# Side-chain requirements of a nanobody interface with an actinomycete esterase

The starting design was a nanobody (VHH) modeled against an esterase from Actinomycetes, with all three CDRs and part of its framework at the interface. All structures were computed, and every binding outcome is a prediction drawn from those models, with nothing measured.

Target sequence: MVLIHGNAGASVEGIWFPYLRRELEALGAEVVAETFPDPIKGRMRYWLPYLTDVIRPDERTVVVGHSSGALAAFRYAERAPLLGTFAVAGHHTDCGFELERRSGFFDEPWDWAAIRANQRFIEQFHSKDDPWVPFEVAEELHALTGSTFTALDGMGHFGSYDQRMDTFPELLAALRRRLAAPGPAAPTPPGEAP

Starting nanobody: DVQLVESGGGSVQAGGSLRLSCAASGRTSDIALMAWFRQAPGKEREFVVAILLKRGYTSYADSVKGRFTISVDNAKDTVYLQMNSLKPEDTAVYYCAASLGMSIDSGFFDYWGLGTQVTVSS

Predicted starting complex, target first:
């Protein structure tokens, strides 16, 4: 399990990330939650190599990316396998923001076929009232990725300066379903009796 | 590489008005969000108001809704806080803050001004 925060000085100590790490570790999941280099600007030339060279997710890894964290997950999935990605308030355009435009994440076309082929699932959470990432961007991302899409309302950007969000039970529930059991370890092989 | 300078603080009687300014300089085109925070003596710094520059989206703390209005002059890279119906409880140092991106945790802004004092006497 790899948690990827957003840009603008965010970290894995903010919003619902400590909650998610605590709950997943209590279920026995191995959680990698590290603050990325270049955390204010969140540029691809620092974030993608951190994934490929330091964290090194693989086909058994679920990634949870918030905002720019979802960009990093998708750029990684173009190049290497994952088990799946949870994109929380994710986007694939710069949404009209200069920091996003200059980040490098949008300098090349997206290879959605590779992104889909390199993982078993893509799950997407978006709130209709997100003031940063318009809902129509999320709908387009859903169509491009074939994601399992959870549309909510009243949650904004899922935690921000004006709307504290310390827990995220809907996301935890979806993660539990993808991790196959409430238990901590490997799943029981099919056909085994207790 | 962004500097923020507040001005317009001062003393006023309860019920009065003040207008604060925050002038941004440096790489101002990169700023996505500008905000005001305040800190009274012996208290934690608290959120007052923010504006998402590209969207015009504003958000206000409940304690100031209907009394305070944020506005922006993009030509001058300046944000204003019009404070009306001031109360003694509004007495604090007011700080301008700016963020470059979307994923701001509460209380985590990239750039801060030095603050301007607002004093409201009864």
């Amino acid at each position: 399990m790899v948690l990827i925060h957003g840009n603008a000085g965010a970290s894995v100590e903010g919003i619902w990330f400590p909650y998610l790490r605590r709950e997943l570790e209590a279920l026995g999941a191995e959680v990698v939650a590290e603050t990325f280099p270049d955390p204010i600007k969140g540029r691809m030339r620092y974030w993608l190599p951190y994934l490929t060279d330091v964290i090194r997710p693989d086909e058994r890894t679920v990634v949870v990316g918030h905002s720019s964290g979802a960009l990093a997950a998708f750029r990684y999935a173009e190049r290497a396998p994952l088990l799946g990605t949870f994109a929380v308030a994710g986007h694939h355009t710069d949404c009209g923001f200069e920091l996003e435009r200059r980040s490098g994440f949008f300098d090349e076309p997206w290879d959605w076929a590779a992104i889909r082929a390199n993982q078993r699932f893509i799950e997407q959470f978006h709130s209709k009232d997100d003031p940063w990432v318009p809902f129509e961007v999320a709908e387009e991302l859903h169509a491009l990725t074939g994601s399992t899409f959870t549309a909510l309302d009243g949650m904004g950007h899922f935690g921000s300066y004006d709307q504290r969000m310390d827990t995220f039970p809907e996301l935890l529930a979806a993660l539990r379903r993808r991790l196959a059991a409430p238990g901590p370890a490997a799943p029981t092989p099919p056909g085994e009796a207790p | 590489d962004v500097q923020l300078v507040e001005s317009g603080g001062g003393s006023v009687q309860a019920g009065g008005s003040l207008r604060l300014s925050c002038a941004a300089s440096g790489r101002t085109s990169d700023i996505a969000l500008m905000a005001w925070f305040r800190q009274a003596p012996g208290k934690e710094r608290e959120f007052v108001v923010a504006i998402l520059l590209k969207r015009g989206y504003t958000s206000y703390a409940d304690s100031v809704k209907g009394r305070f209005t944020i506005s922006v002059d993009n030509a001058k890279d300046t944000v204003y806080l019009q404070m009306n119906s001031l109360k003694p409880e509004d007495t604090a140092v007011y700080y301008c803050a700016a963020s470059l991106g979307m994923s701001i945790d509460s209380g985590f802004f990239d750039y801060w001004g030095l603050g301007t004092q607002v004093t409201v006497s009864s």

Residues are numbered sequentially along each chain, without an antibody numbering scheme. The binding site consisted mostly of target loops. The binder's A32 and L33 in CDR1 and L52 in CDR2 covered an aromatic surface formed by target F97, W132 and Y161. Binder R55 hydrogen-bonded to the target backbone, while binder Y57 and S59 bonded to target D162. From CDR3, M102 and S103 reached toward target H157 and S67, and CDR1's D30 formed a salt bridge with target R102. Each round applied replacements to the current lead, initially this design.

## CDR2 and the loops bearing target W132 and D162

Round 1, L52→E + R55→K + Y57→W, was predicted to impair binding severely, and no reliable pose emerged. Binder L52 had rested against target F97, P131 and W132, a nonpolar setting ill suited to a carboxylate. R55 had bonded to the backbone of target C95, P131 and W132, an arrangement lysine would struggle to span, and tryptophan may have disturbed Y57's bond to target D162. Any of these could have been responsible.

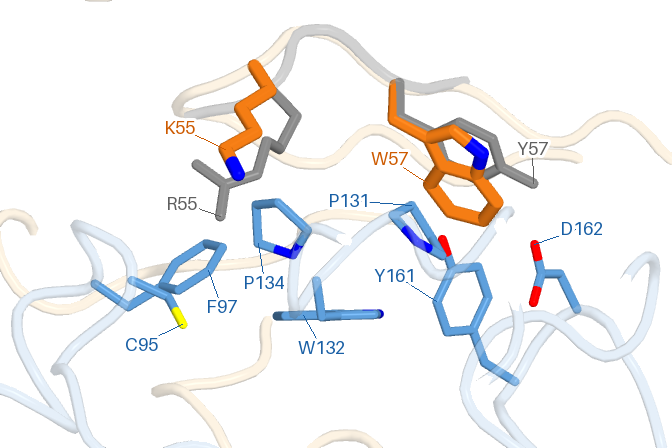
R55→K and Y57→W, laid onto the earlier pose near target F97, P131, W132 and D162, with old side chains gray, new ones orange and target residues blue. Dashes in these pictures mark polar contacts in a single prediction; the text follows the consensus of the predictions, so the two can differ.

In round 2, A50→L + S59→F greatly impaired predicted binding and left the placement uncertain. Both small CDR2 residues had lain directly against the target, A50 at Y161 and S59 at D162. Enlarging them may have crowded this loop, and phenylalanine could not supply serine's hydrogen bond.

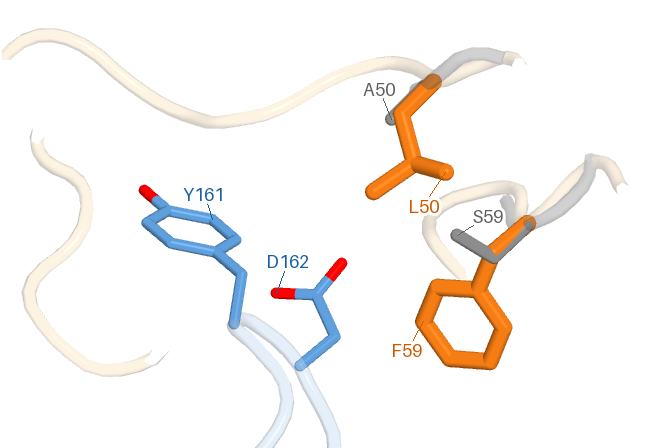
S59→F and A50→L beside target Y161 and D162.

## CDR3 and the surrounding contacts

Round 3 combined A32→N + M102→S + F109→M, and the model predicted much weaker binding, without a dependable pose. Binder M102 had nestled among target H91, C95, F97, E100, W132, V133 and H157, a space serine could hardly fill. Asparagine also brought a polar group to A32's place against target F97 and W132, while methionine removed the ring that met target Y161. Lost nonpolar contact was a plausible common cause.

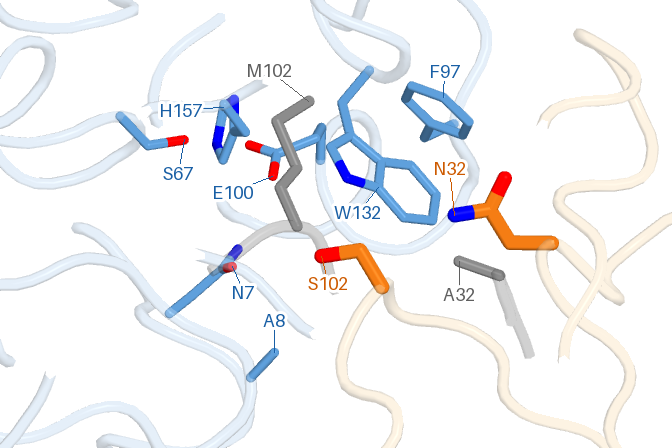
M102→S and A32→N among target F97, E100, W132 and H157.

A large predicted impairment followed R55→K + S99→R + L100→I in round 4, where the binder could not be placed with confidence. Binder S99 had only grazed target A8, and binder L100 had leaned on target L99. The recurrence of R55→K cast suspicion on the loss of arginine's backbone bonds, although a bulky new charge and altered branching in CDR3 could also have contributed.

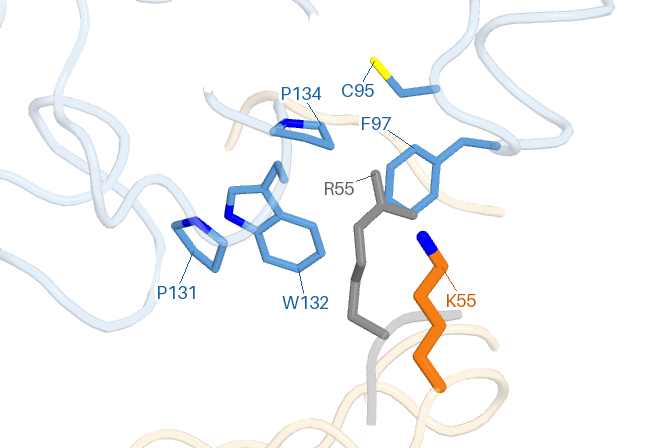
R55→K near target C95, F97, P131, W132 and P134.

Round 5's S59→G + L100→M was also predicted to impair binding sharply, with no settled pose. Glycine removed the binder hydroxyl that bonded to target D162 and may have loosened CDR2. Methionine kept a nonpolar partner for target L99, so it looked chemically milder, but the two effects were not separated.

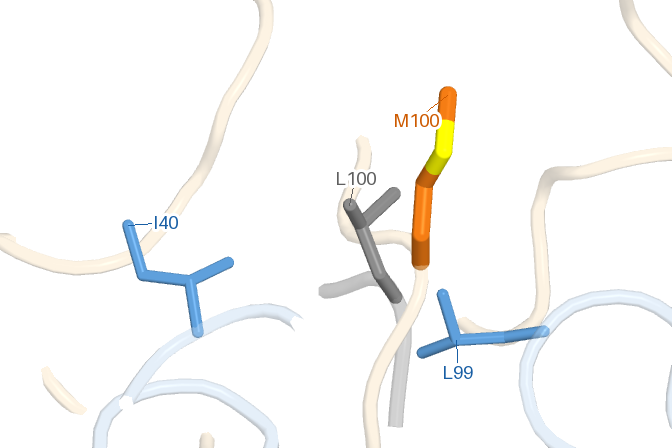
L100→M beside target I40 and L99.

For S29→E + L100→F in round 6, the prediction was impaired binding. Binder residue 29 remained at the fringe of target E98, and F100 touched target L99 as leucine had. These unchanged contacts did not explain the decline, though repulsion between the two glutamates was possible.

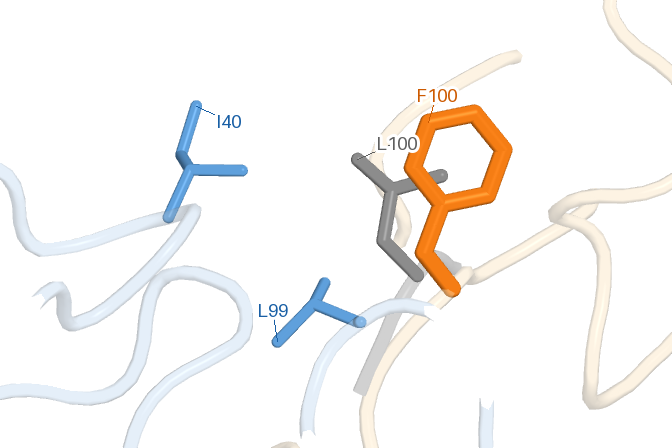
L100→F beside target I40 and L99.

Round 7, Y57→F + L100→F, was predicted to bind far more weakly and yielded no trustworthy pose. Since L100→F had allowed a pose in the preceding round, suspicion fell on binder position 57. Phenylalanine kept a ring to meet target P131 but offered no polar group to the neighboring target D162.

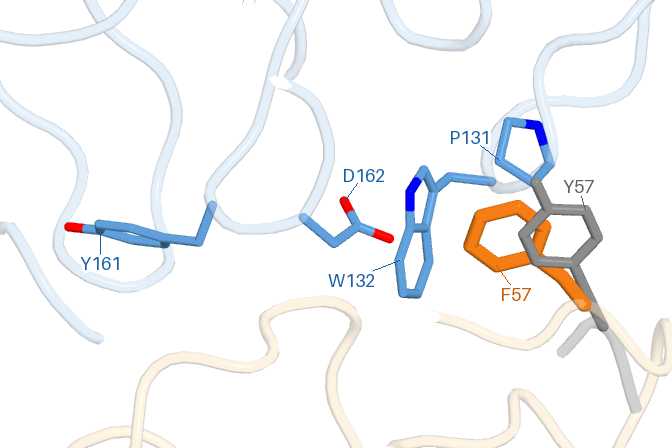
Y57→F near target P131, W132, Y161 and D162.

With M102→R + S103→M in round 8, predicted binding was heavily impaired and the pose became uncertain. Arginine introduced a charge into the close surroundings of binder M102, which included target W132 and H157. The adjacent methionine added bulk near target G6 and removed S103's hydrogen bond to target S67. The starting design remained the current lead.

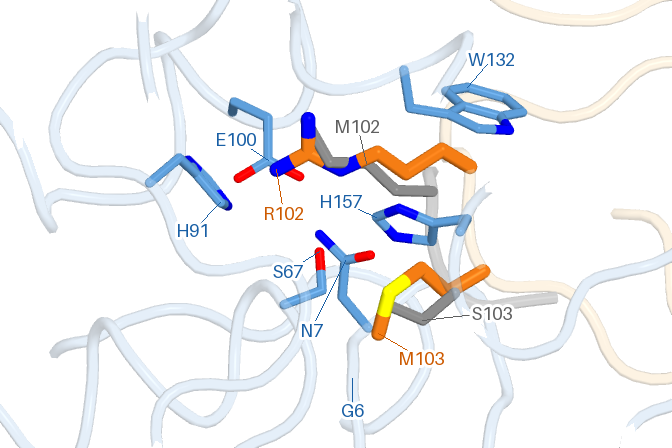
M102→R and S103→M among target G6, S67, W132 and H157.

## Binder position 104 and the CDR2 contacts

Round 9 introduced L52→I + Y57→H + I104→V and was predicted to improve binding. Binder I52 preserved the contacts with target F97, P131 and W132. H57 stayed against target P131 without the bond to D162, suggesting that this bond was dispensable when a smaller polar ring held the position. V104 exchanged contact with target W132 and a backbone bond to Y161 for contacts with I15 and G159, while binder M102 lost touch with target C95. No single replacement could be credited, and all three passed into the current lead.

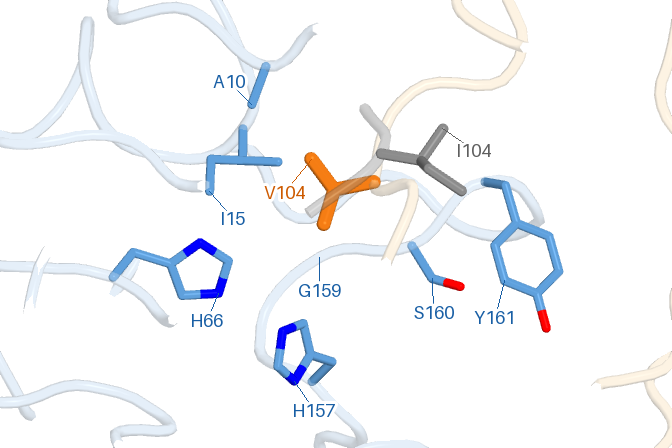
I104→V among target I15, H157, G159 and Y161.

Predicted binding was impaired in round 10 by R55→I + V104→Y. Binder Y104 reached target G6, N7, A10 and H66 and formed hydrogen bonds with S67 and H157. I55, however, merely brushed target P131, giving up arginine's backbone bonds and its contacts with F97 and P134. Either that loss outweighed the new contacts, or the tyrosine was itself a poor fit.

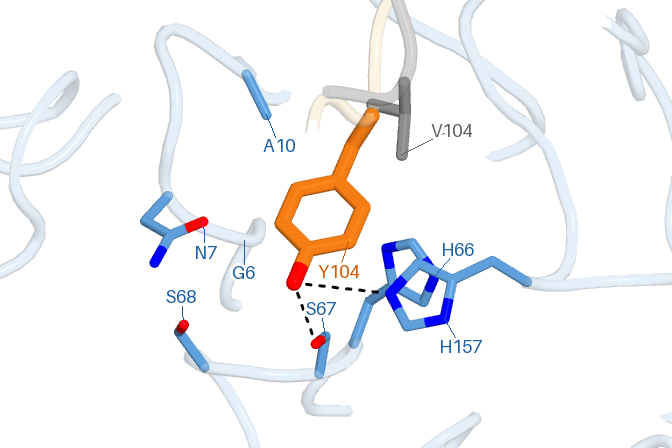
V104→Y among target G6, N7, H66, S67 and H157.

In round 11, L100→E + V104→L improved predicted binding, and both were carried forward. Binder E100 still touched target L99 and added a salt bridge to target R102, suggesting that this helix rewarded a complementary charge. Binder L104 lay against target Y161 and D162, contacts that framework F47 gave up, and I52 also reached Y161. An unfavorable proximity between binder R27 and target R102 disappeared as well.

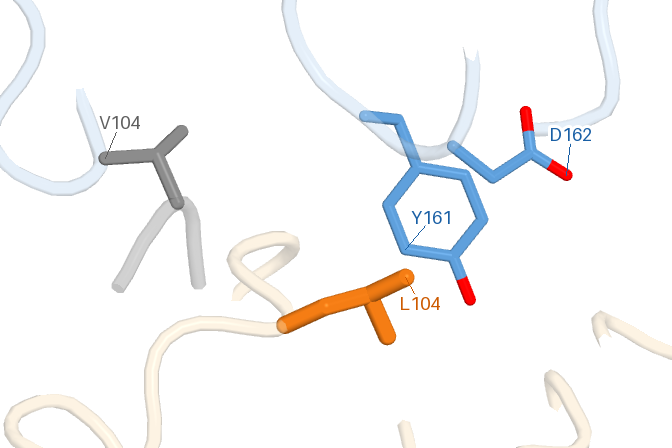
V104→L beside target Y161 and D162, with the old binder laid onto the new pose.

Round 12 tested K54→L + R55→N, which was predicted to impair binding drastically and produced no credible pose. Binder K54 had lain along target G96 and F97. Asparagine could still donate hydrogen bonds, but was probably too short to reach the backbone of target C95 and W132 while covering F97 and P134 as arginine had.

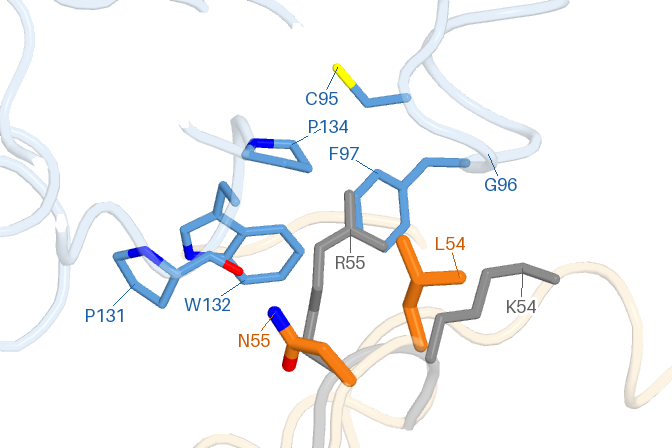
R55→N and K54→L, laid onto the earlier pose near target C95, G96, F97 and W132.

The replacements of round 13, S59→I + E100→G + L104→A, impaired predicted binding and shifted the pose. Binder I59 touched target Y161 and D162 without serine's hydrogen bond, G100 forfeited the salt bridge, and A104 traded leucine's packing for a backbone bond to target Y161. Binder F47 and A50 moved against Y161, while K54 exchanged its packing for a backbone bond to target G96 and R55 left target P134. The new contacts apparently did not make up for those lost.

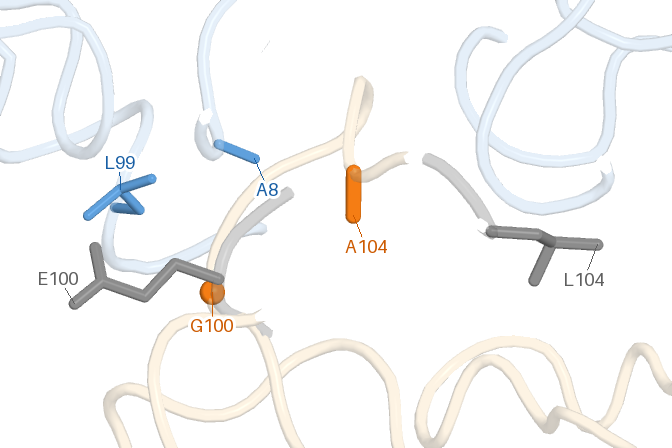
L104→A and E100→G, shown with target A8 and L99 and the old binder laid onto the new pose.

Much weaker binding was predicted for K54→S + R55→I in round 14, with no well-defined pose. Serine offered little surface to target F97, and isoleucine had no side-chain donor for the target backbone. R55→I had retained a pose in round 10, so shortening K54 may have compounded the damage, although the designs also differed in CDR3.

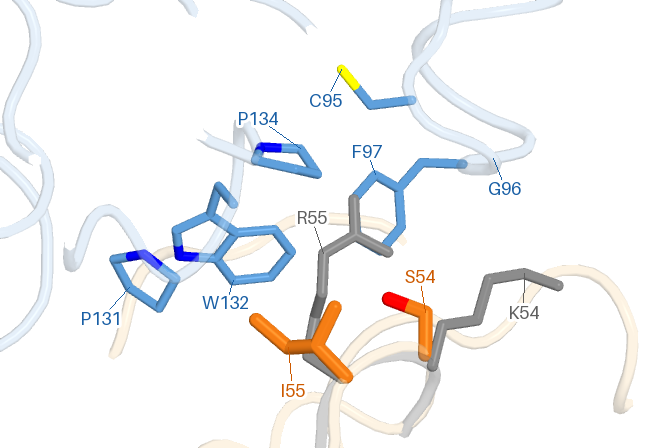
R55→I and K54→S, laid onto the earlier pose near target C95, G96, F97 and W132.

## The margins of the interface

Round 15, L53→P + F108→L, was predicted to improve binding and became the current lead. Binder residue 53 had no persistent target contact before or after, while L108 kept the contact with target I40 and released G9. Nearby, binder K54 switched from lying against target G96 to bonding with its backbone, and R55 regained a backbone bond to target P131. Proline may have steadied CDR2 in a favorable shape, but its effect was not isolated.

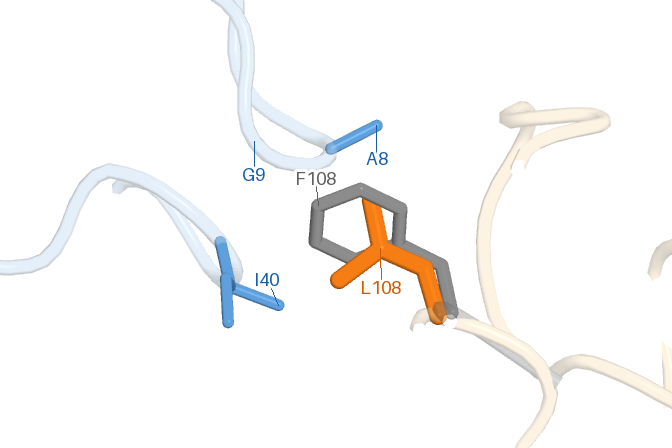
F108→L near target A8, G9 and I40.

In round 16, D30→Q + L104→F brought a large predicted impairment. Binder Q30 escaped the like charge of target E98 and made a backbone hydrogen bond with it, but surrendered the salt bridge to target R102, which binder R27 again approached. F104 left target Y161 and D162 for A10, G159 and S160, and the binder lost its I52 contact with Y161 and its L108 contact with I40. Both poorer charge pairing and an ill-fitting ring were plausible causes.

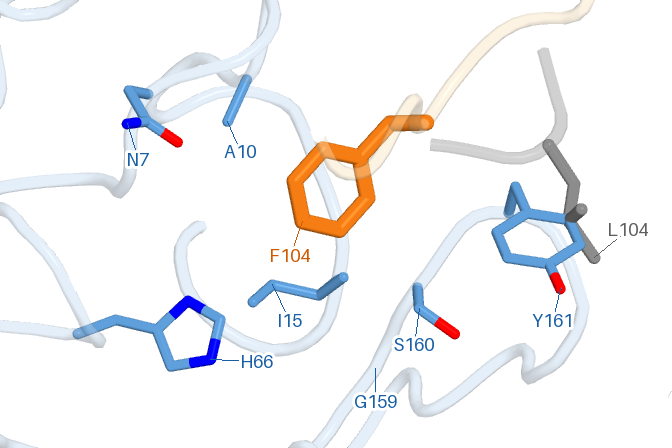
L104→F among target A10, G159, S160 and Y161, with the old binder laid onto the new pose.

## The resulting complex

The best design overall came from round 15 and carried L52→I + L53→P + Y57→H + L100→E + I104→L + F108→L. It was predicted to bind far better than the start, with a confidently modeled interface. In this model binder H57 did bond to target D162, and binder M102 retained only its contact with target W132.

Final nanobody: DVQLVESGGGSVQAGGSLRLSCAASGRTSDIALMAWFRQAPGKEREFVVAIIPKRGHTSYADSVKGRFTISVDNAKDTVYLQMNSLKPEDTAVYYCAASEGMSLDSGLFDYWGLGTQVTVSS

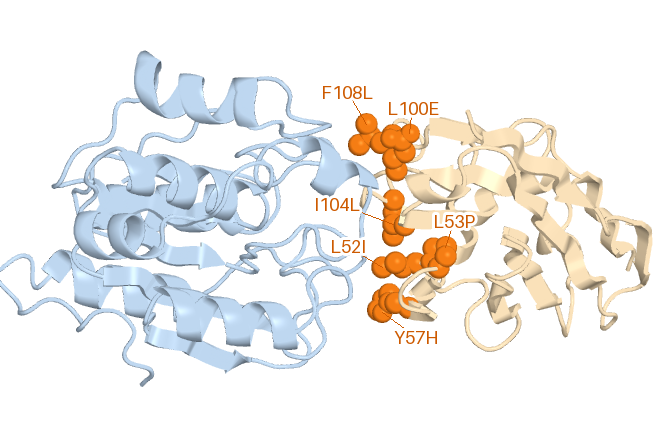
The whole final complex, with the target pale blue, the binder pale orange and side chains that differ from the start as orange spheres.

## What the target wants from a binder

The predictions favored nonpolar coverage of target F97, W132 and Y161, supplied by binder A32, L33, I52 and M102. Beside these, they favored arginine at binder position 55 to bond with the target backbone, supported by K54. Target D162 was best met by histidine at 57 and serine at 59, and target R102 by acidic residues at binder positions 30 and 100. Medium-sized aliphatic side chains suited binder positions 104 and 108.

The predictions disfavored designs that replaced binder R55 or S59, put charge or polarity into the nonpolar core, enlarged A50, or placed an aromatic ring or alanine at 104. Because every round combined replacements, these preferences remain inferences, best supported where a pattern recurred, as it did for R55.